Designing a minibinder against Sinorhizobium fredii protein y4eO

The target was the uncharacterized protein y4eO from Sinorhizobium fredii.

Target sequence, possibly one domain of the protein: MEAHMPAVAEMLKASEAAVVSRVSLRDVNRVIDEHILPEAFVSLDNGRHVLAGACSLIAFYFESARRLTSEERLFAIRIAEGRLARARTLPWSALLREDWTVHHEFLTIDLMPFMRGASERLDDLAAAREIVTSSPDILGGTPVVRGTRVPVYDVAASVAAGHSVERMLEAWPSLDAEKIRLASIYAEANPLRGRRRVFGDLPEGSVIVSDRRVARRRKTG

Starting binder sequence: SKEALREFYKEEIEKYEGEVEYHSEKVEKYKKKGREKSAKYYQEELEEAKKNLEEVKKELEEL

Co-folded model of the target and the binder:
Amino acid sequence: MEAHMPAVAEMLKASEAAVVSRVSLRDVNRVIDEHILPEAFVSLDNGRHVLAGACSLIAFYFESARRLTSEERLFAIRIAEGRLARARTLPWSALLREDWTVHHEFLTIDLMPFMRGASERLDDLAAAREIVTSSPDILGGTPVVRGTRVPVYDVAASVAAGHSVERMLEAWPSLDAEKIRLASIYAEANPLRGRRRVFGDLPEGSVIVSDRRVARRRKTG
Amino acid sequence: SKEALREFYKEEIEKYEGEVEYHSEKVEKYKKKGREKSAKYYQEELEEAKKNLEEVKKELEEL
């Protein structure tokens, strides 16, 4: 478990951090741009990276906005950053035994749910990484679900289109519900930066990706 | 079908035009704030979005 998931101190790509924090990539970029997240937890070398443990703080910042002022949220983050910096060498099991409450005047702010949530999402990220493989011998290196020739991004596109698990298992009998879930996580963590497909690679799948149907309704031009 | 592909390319053009606009606004915002590293990040994203937009427009024209 701990051996499979990213360590507290692992630096995640911004897109991975968005998945772990359950926020948008734009939200992750905002905490970097506005210096909401301490610079000690951010690396700008070769793209934007965020400390895995700091995803708990990102989740807290956005989820608590309905209840706490900006000053209260930043206060809690500043106190928590010191604790996280000292805890970053710990395994997640030990980090989750630490005290993550912060006191600000009359308020007690408990960050433990966010630490636990980040830990759980990191476990999902590790599982997602494990079910994906690339080999030149398989579809020219296209990432596929391990043990199959099913492209991970096609599965993720079907999930995004709202297709039921039952329908997807009929189309891809070699998969199961867990692999479909993990393929979606992988694709969100590793979004395609260039064009997903070029002309000639797209079966009617490009139409399907843009068509959310329960029955056989097709998006037409 | 050819009509489905034309619609796909038009949707991609709209997506990349939106990305160009978004990243352009962020470049301006962070230049104004003196956030040089952030402005540079968005400038690089803007250039990529522009390249993708130009590529899709060429593919649509050649259809």

Every structure and every verdict on binding here was computed rather than measured.

Round 1. The binder received glutamate in place of Ala4, a residue in its first helix with no steady target contact. The variant was dropped, with worse predicted binding than the starting design, which remained the incumbent. Glu4 only grazed target Ser206. The binder shifted, gaining contacts near the target's C-terminus while its Tyr30 lost a hydrogen bond, and its Lys33 a salt bridge, to target Glu34. Those losses may have outweighed the gains.

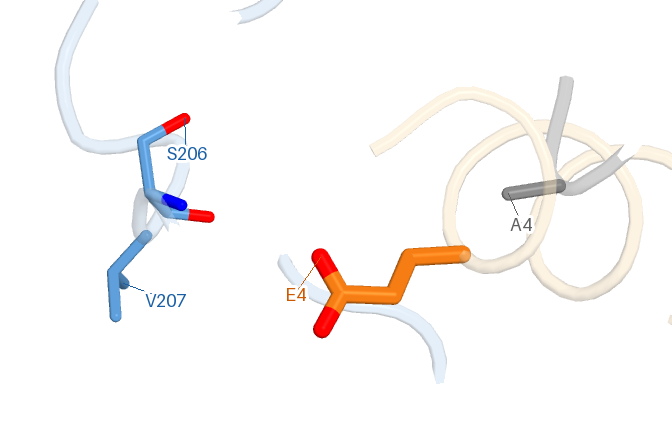
Glutamate in place of Ala4 beside target Ser206 and Val207, with the old side chain gray, the new one orange and target residues blue. In every panel, a dashed line is a polar contact in that particular model; the description keeps to bonds found in a majority of the models.

Round 2. Helix 1 took methionine in place of Leu5, which had no steady contact, and histidine in place of Lys33, which formed a salt bridge with target Glu34. The modelled interaction was weakened, and both were discarded. Met5 lay against target Phe199, His33 found no lasting partner, and the shifted binder also lost the hydrogen bond from its Tyr30 to Glu34. A mostly neutral histidine is probably a poor substitute for lysine beside an acid, although neither replacement was tested alone.

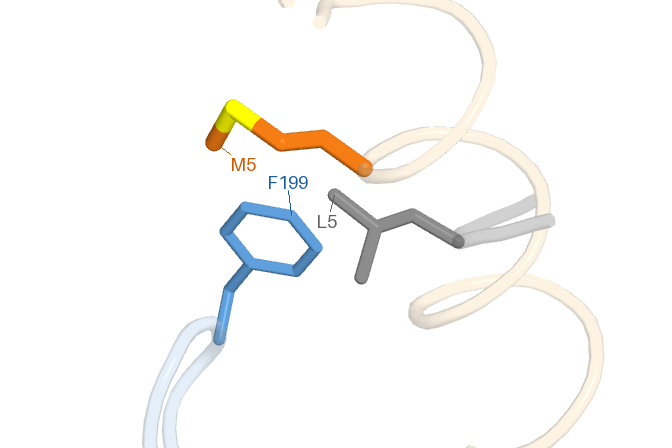
Methionine in place of Leu5, with target Phe199.

Round 3. Lysine went in place of Glu7, which had no steady contact from helix 1, and phenylalanine in place of Tyr41 in helix 2, which hydrogen-bonded to target Asn29 and rested against both Asn29 and Arg48. Judged against the incumbent, the predicted hold was firmer, and this variant became the new incumbent. The pose shifted, and Lys7 had no regular partner. Phe41 kept the packing without the hydrogen bond, suggesting that the ring mattered more than the hydroxyl, but the credit belonged to the pair.

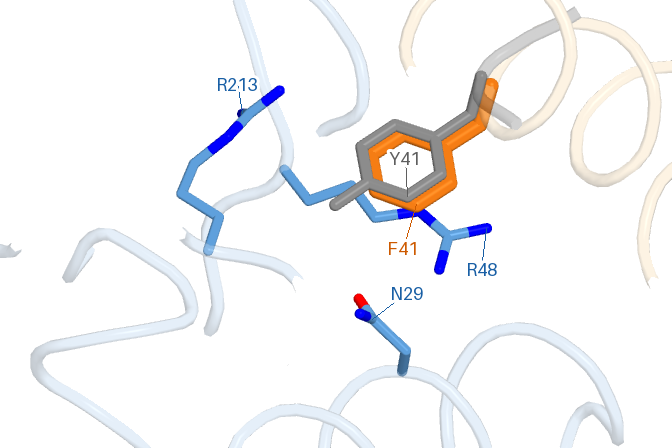
Phenylalanine in place of Tyr41, with target Asn29, Arg48 and Arg213.

Round 4. Helix 1 received phenylalanine in place of Leu5, still without a steady partner. Taken alone, this replacement was expected to leave binding about as tight as the incumbent's, and it was not kept. In a shifted pose, Phe5 met target Val198, Leu202 and Pro203, and binder Ala4 and Phe8 gained contacts nearby. An aromatic ring suits such nonpolar neighbours, so the contacts did not explain the lack of benefit.

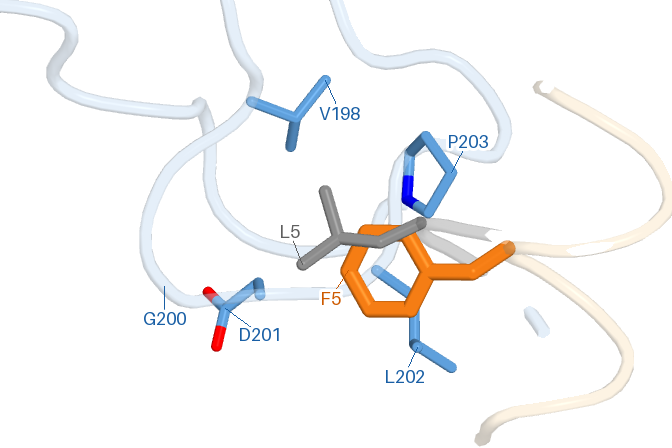
Phenylalanine in place of Leu5, with target Val198, Leu202 and Pro203 among the residues drawn.

Round 5. The binder took tyrosine in place of Ser1, at its unengaged N-terminus, and tryptophan in place of Glu59, which formed a salt bridge from helix 2 to target Arg195. Predicted affinity stayed about level, and the incumbent stood. Tyr1 hydrogen-bonded to target Asp201 and the backbone of Leu202, while Trp59 lay along target Arg195, Arg196 and Arg197. These gains may have been cancelled as the salt bridge disappeared and binder Asn52 and Val56 lost their packing against Arg195.

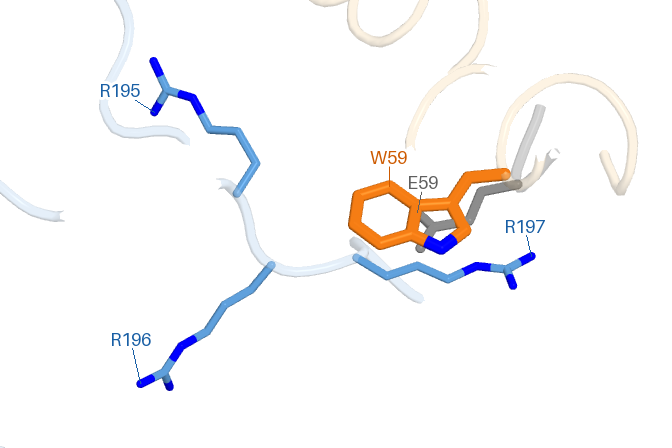
Tryptophan in place of Glu59, with target Arg195, Arg196 and Arg197.

Round 6. Aspartate went in place of Val56, a helix 2 residue resting against target Arg195. The prediction showed no real gain or loss, so valine stayed. Asp56 kept the packing and added a salt bridge to Arg195, but binder Glu59 lost its own bridge to that arginine. One charge pair had apparently been traded for another.

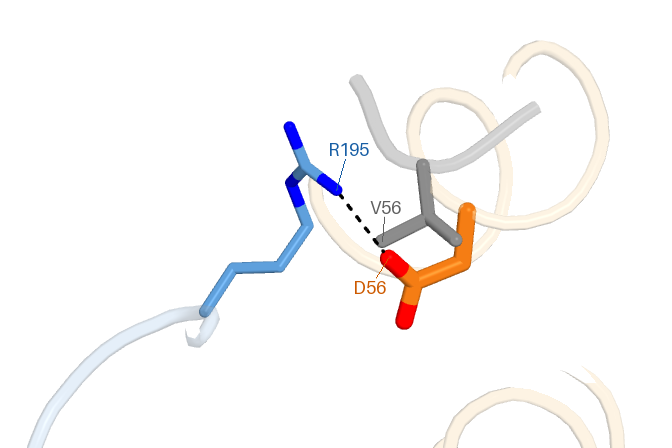
Aspartate in place of Val56, with target Arg195.

Round 7. Helix 1 took glycine in place of Glu19, which had no steady contact, and glutamate in place of Tyr22, which leaned on target Arg26. The computed interaction was greatly weakened, and the pair was rejected. The binder could not be placed reliably on the target. Glycine tends to destabilize helices, and glutamate, though opposite in charge to arginine, lacks tyrosine's flat packing surface. Either or both could have been responsible.

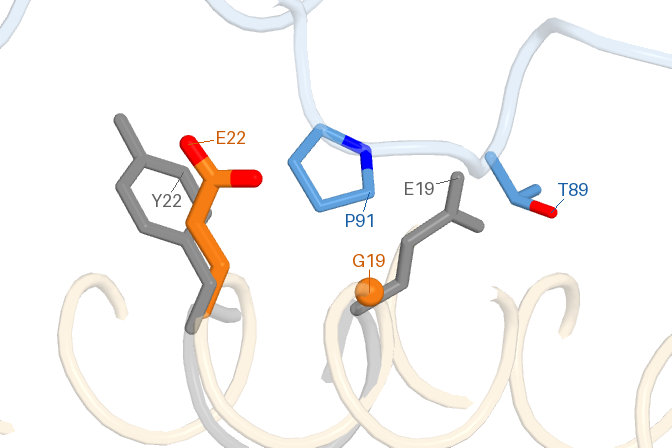
Glutamate in place of Tyr22 and glycine in place of Glu19, with target Thr89 and Pro91 and the old binder superimposed on the new pose.

Round 8. Valine went in place of Tyr9, a helix 1 residue that only brushed target Arg195. Against the incumbent, the modelled hold was probably looser, and tyrosine was retained. Val9 made no steady contact. Binder Leu5 and Phe8 found partners nearer the target's C-terminus, while binder Asn52 came away from Arg195. A small, beta-branched residue may have supported the helix less well.

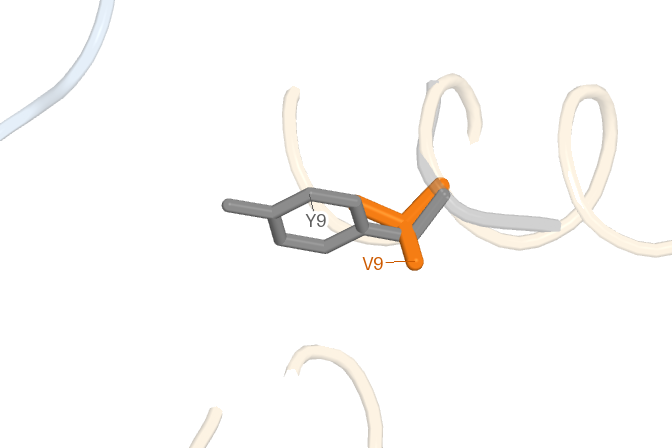
Valine in place of Tyr9, with the old binder overlaid on the new pose and no target residue near enough to draw.

Round 9. Helix 2 received valine in place of Lys37, which lay against target Leu44. On its own, this replacement was predicted to leave binding roughly as tight as before, and the incumbent was unchanged. Val37 scarcely reached Leu44, but the shifted binder gained contacts elsewhere, including a salt bridge from its Glu14 to target Arg212. These perhaps compensated for the shorter side chain.

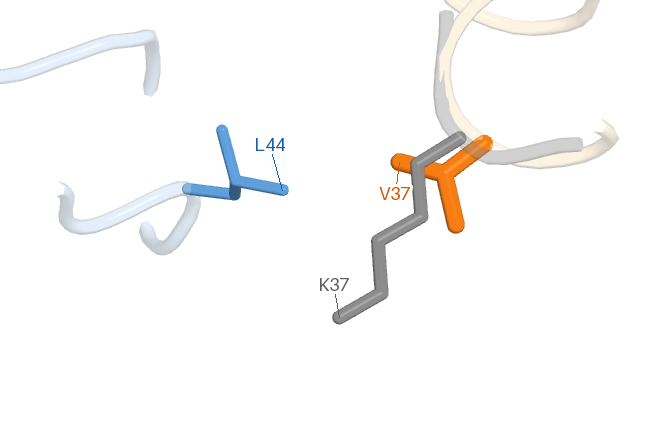
Valine in place of Lys37, with target Leu44.

Round 10. Phenylalanine went in place of Asn52, which touched target Arg195 from helix 2. Predicted affinity rose slightly, and the variant became the incumbent, carrying Lys7 and Phe41 with it. Phe52 still met Arg195, and as the pose adjusted, target Arg196 gained packing from binder Phe8 and a salt bridge from binder Glu12. An aromatic face offers arginine a broader surface than a small amide does, which may account for the modest gain.

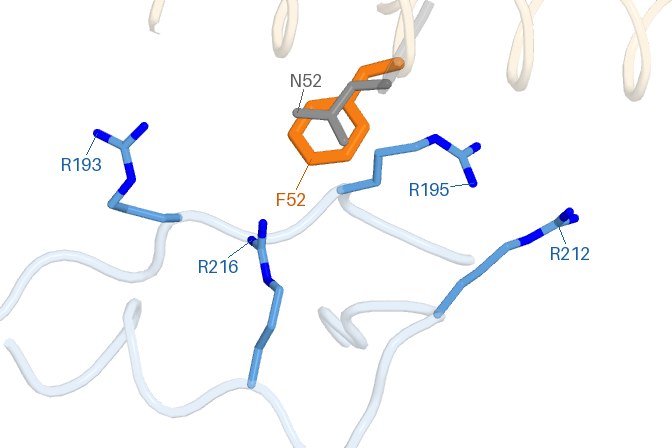
Phenylalanine in place of Asn52, with target Arg193, Arg195, Arg212 and Arg216.

Round 11. Helix 2 took glutamine in place of Lys51, which had no steady target contact. The variant was dropped, as it was predicted to bind worse. Gln51 was no more engaged than lysine, yet helix 1 moved toward target Ile208 and Val209 and gave up contacts with target Arg196 and Val198. That exchange may have been costly, but no contact at position 51 explained it.

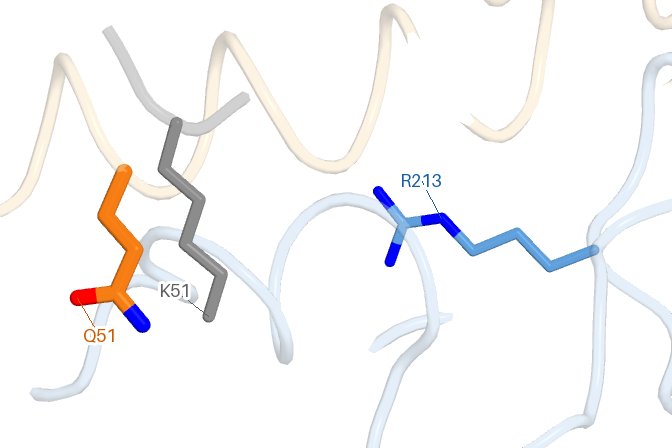
Glutamine in place of Lys51, with target Arg213.

Round 12. Arginine went in place of both Tyr30 in helix 1 and Tyr42 in helix 2. Both rings rested on target Asp33, with Tyr30 hydrogen-bonding to target Glu34 and Tyr42 to Asp33. The predicted interaction was severely weakened, and the tyrosines stayed. No trustworthy pose emerged. Although arginine complements acids in charge, its flexible chain probably could not reproduce the rings' combination of packing and well-placed hydrogen bonds. The separate cost of each replacement was unknown.

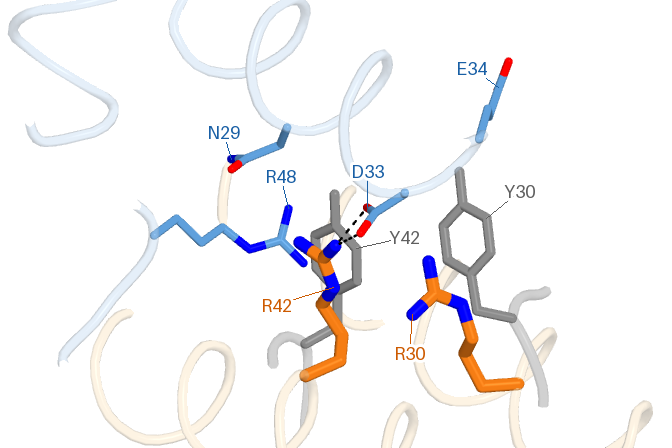
Arginine in place of Tyr30 and Tyr42, with target Asn29, Asp33, Glu34 and Arg48.

Round 13. The binder received tryptophan in place of Lys51, the helix 2 residue without a regular partner. Its computed hold was looser than the incumbent's, and it was set aside. Trp51 reached target Arg195, but binder Leu5 and Phe8 left target Val198, and Phe8 also left target Arg196. Since glutamine had caused similar losses, the lysine may have helped indirectly, perhaps through its charge.

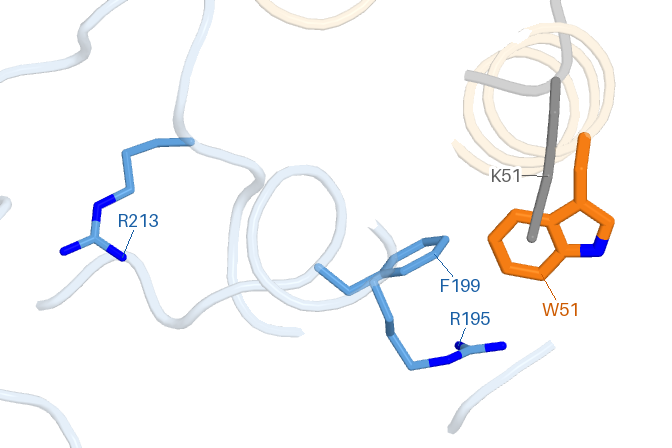
Tryptophan in place of Lys51, with target Arg195, Phe199 and Arg213.

Round 14. Helix 1 took tryptophan in place of Tyr16, which sat against target Arg195. Taken alone, the replacement was expected to make binding less tight, and it was not carried forward. The binder adopted a different pose, with Trp16 against target Leu25 and Pro191. The bulkier ring may not have fitted where tyrosine had met the arginine.

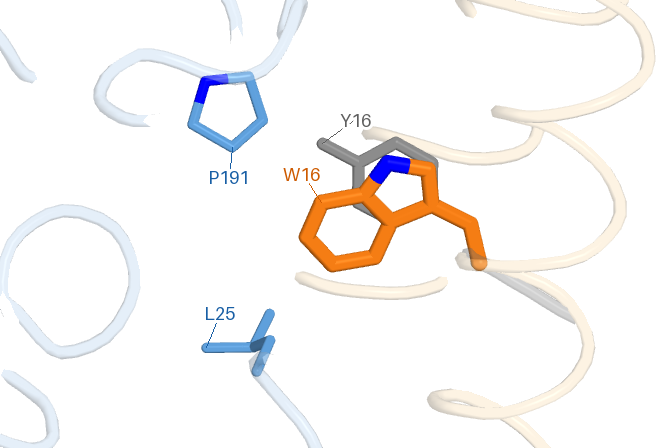
Tryptophan in place of Tyr16, with target Leu25 and Pro191 and the old binder superimposed on the new pose.

Round 15. Helix 2 received asparagine in place of Tyr42, which packed against and hydrogen-bonded to target Asp33, and tryptophan in place of Glu48, which formed a salt bridge with target Arg193. Predicted affinity fell sharply, and the incumbent stood. The pose was too uncertain to assign contacts. Asparagine has neither tyrosine's reach nor its ring, and this second large setback involving Tyr42 suggested that it mattered, though it was never replaced alone.

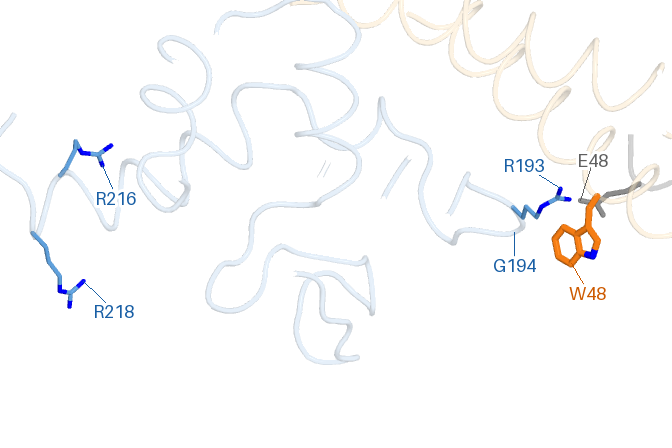
Tryptophan in place of Glu48, with target Arg193, Gly194, Arg216 and Arg218.

Round 16. Histidine went in place of Lys37, the helix 2 residue lying against target Leu44. The variant was a keeper, predicted to bind better than the incumbent. His37 maintained the contact with Leu44. A largely neutral ring may suit leucine better than a charged lysine does while reaching farther than valine, although the contacts alone did not establish why it helped.

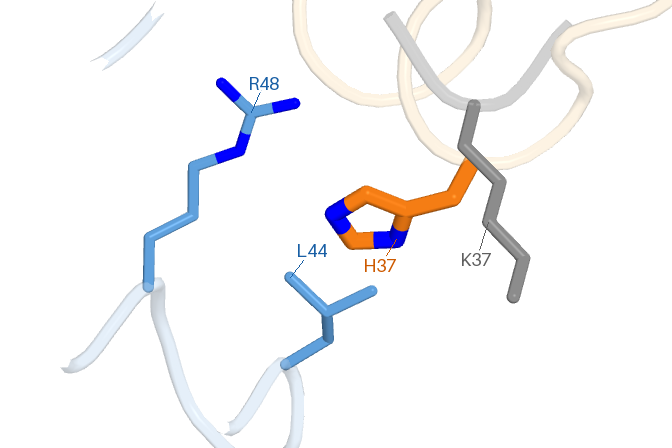
Histidine in place of Lys37, with target Leu44 and Arg48.

The best design overall came from round 16 and combined Lys7, His37, Phe41 and Phe52. It was predicted to bind far better than the starting design, with moderate confidence in the modelled interface.

Final binder sequence: SKEALRKFYKEEIEKYEGEVEYHSEKVEKYKKKGREHSAKFYQEELEEAKKFLEEVKKELEEL

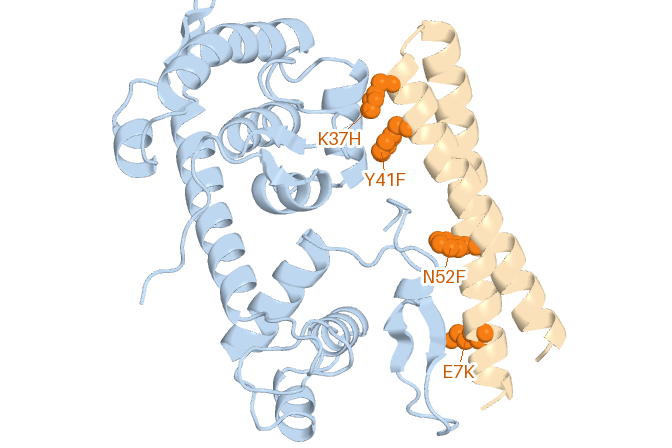
The whole final complex, with the target pale blue, the binder pale orange and side chains that differ from the start as orange spheres.

The predictions favored a binder that engaged two regions of the target. The first centred on the acidic pair Asp33 and Glu34, which took hydrogen bonds and packing from binder Tyr30 and Tyr42, salt bridges from binder Lys29 and Lys33, and further hydrogen bonds from binder Arg35 and Ser38. Rings suited the edges of this patch: Tyr22 against target Arg26, Phe41 against target Asn29 and Arg48, and His37 against target Leu44.

The second region centred on target Arg195, where the favored design combined packing from binder Tyr16, Phe52 and Val56 with negative charge from binder Glu55 and Glu59. Nearby, the binder's nonpolar Leu5 and Phe8 covered target Val198, with Phe8 also reaching target Arg196 and Ile208.

The predictions argued against enlarging Tyr16, replacing Lys51 or putting glutamate at position 4, and probably against shrinking Tyr9. Paired replacements also cautioned against losing Lys33, introducing glycine into helix 1, or exchanging the tyrosines at positions 22, 30 and 42 for charged or small polar residues. Extra contacts toward the target's C-terminus were no reliable route to better predicted binding, which was best served by keeping rings and complementary charges together at both regions.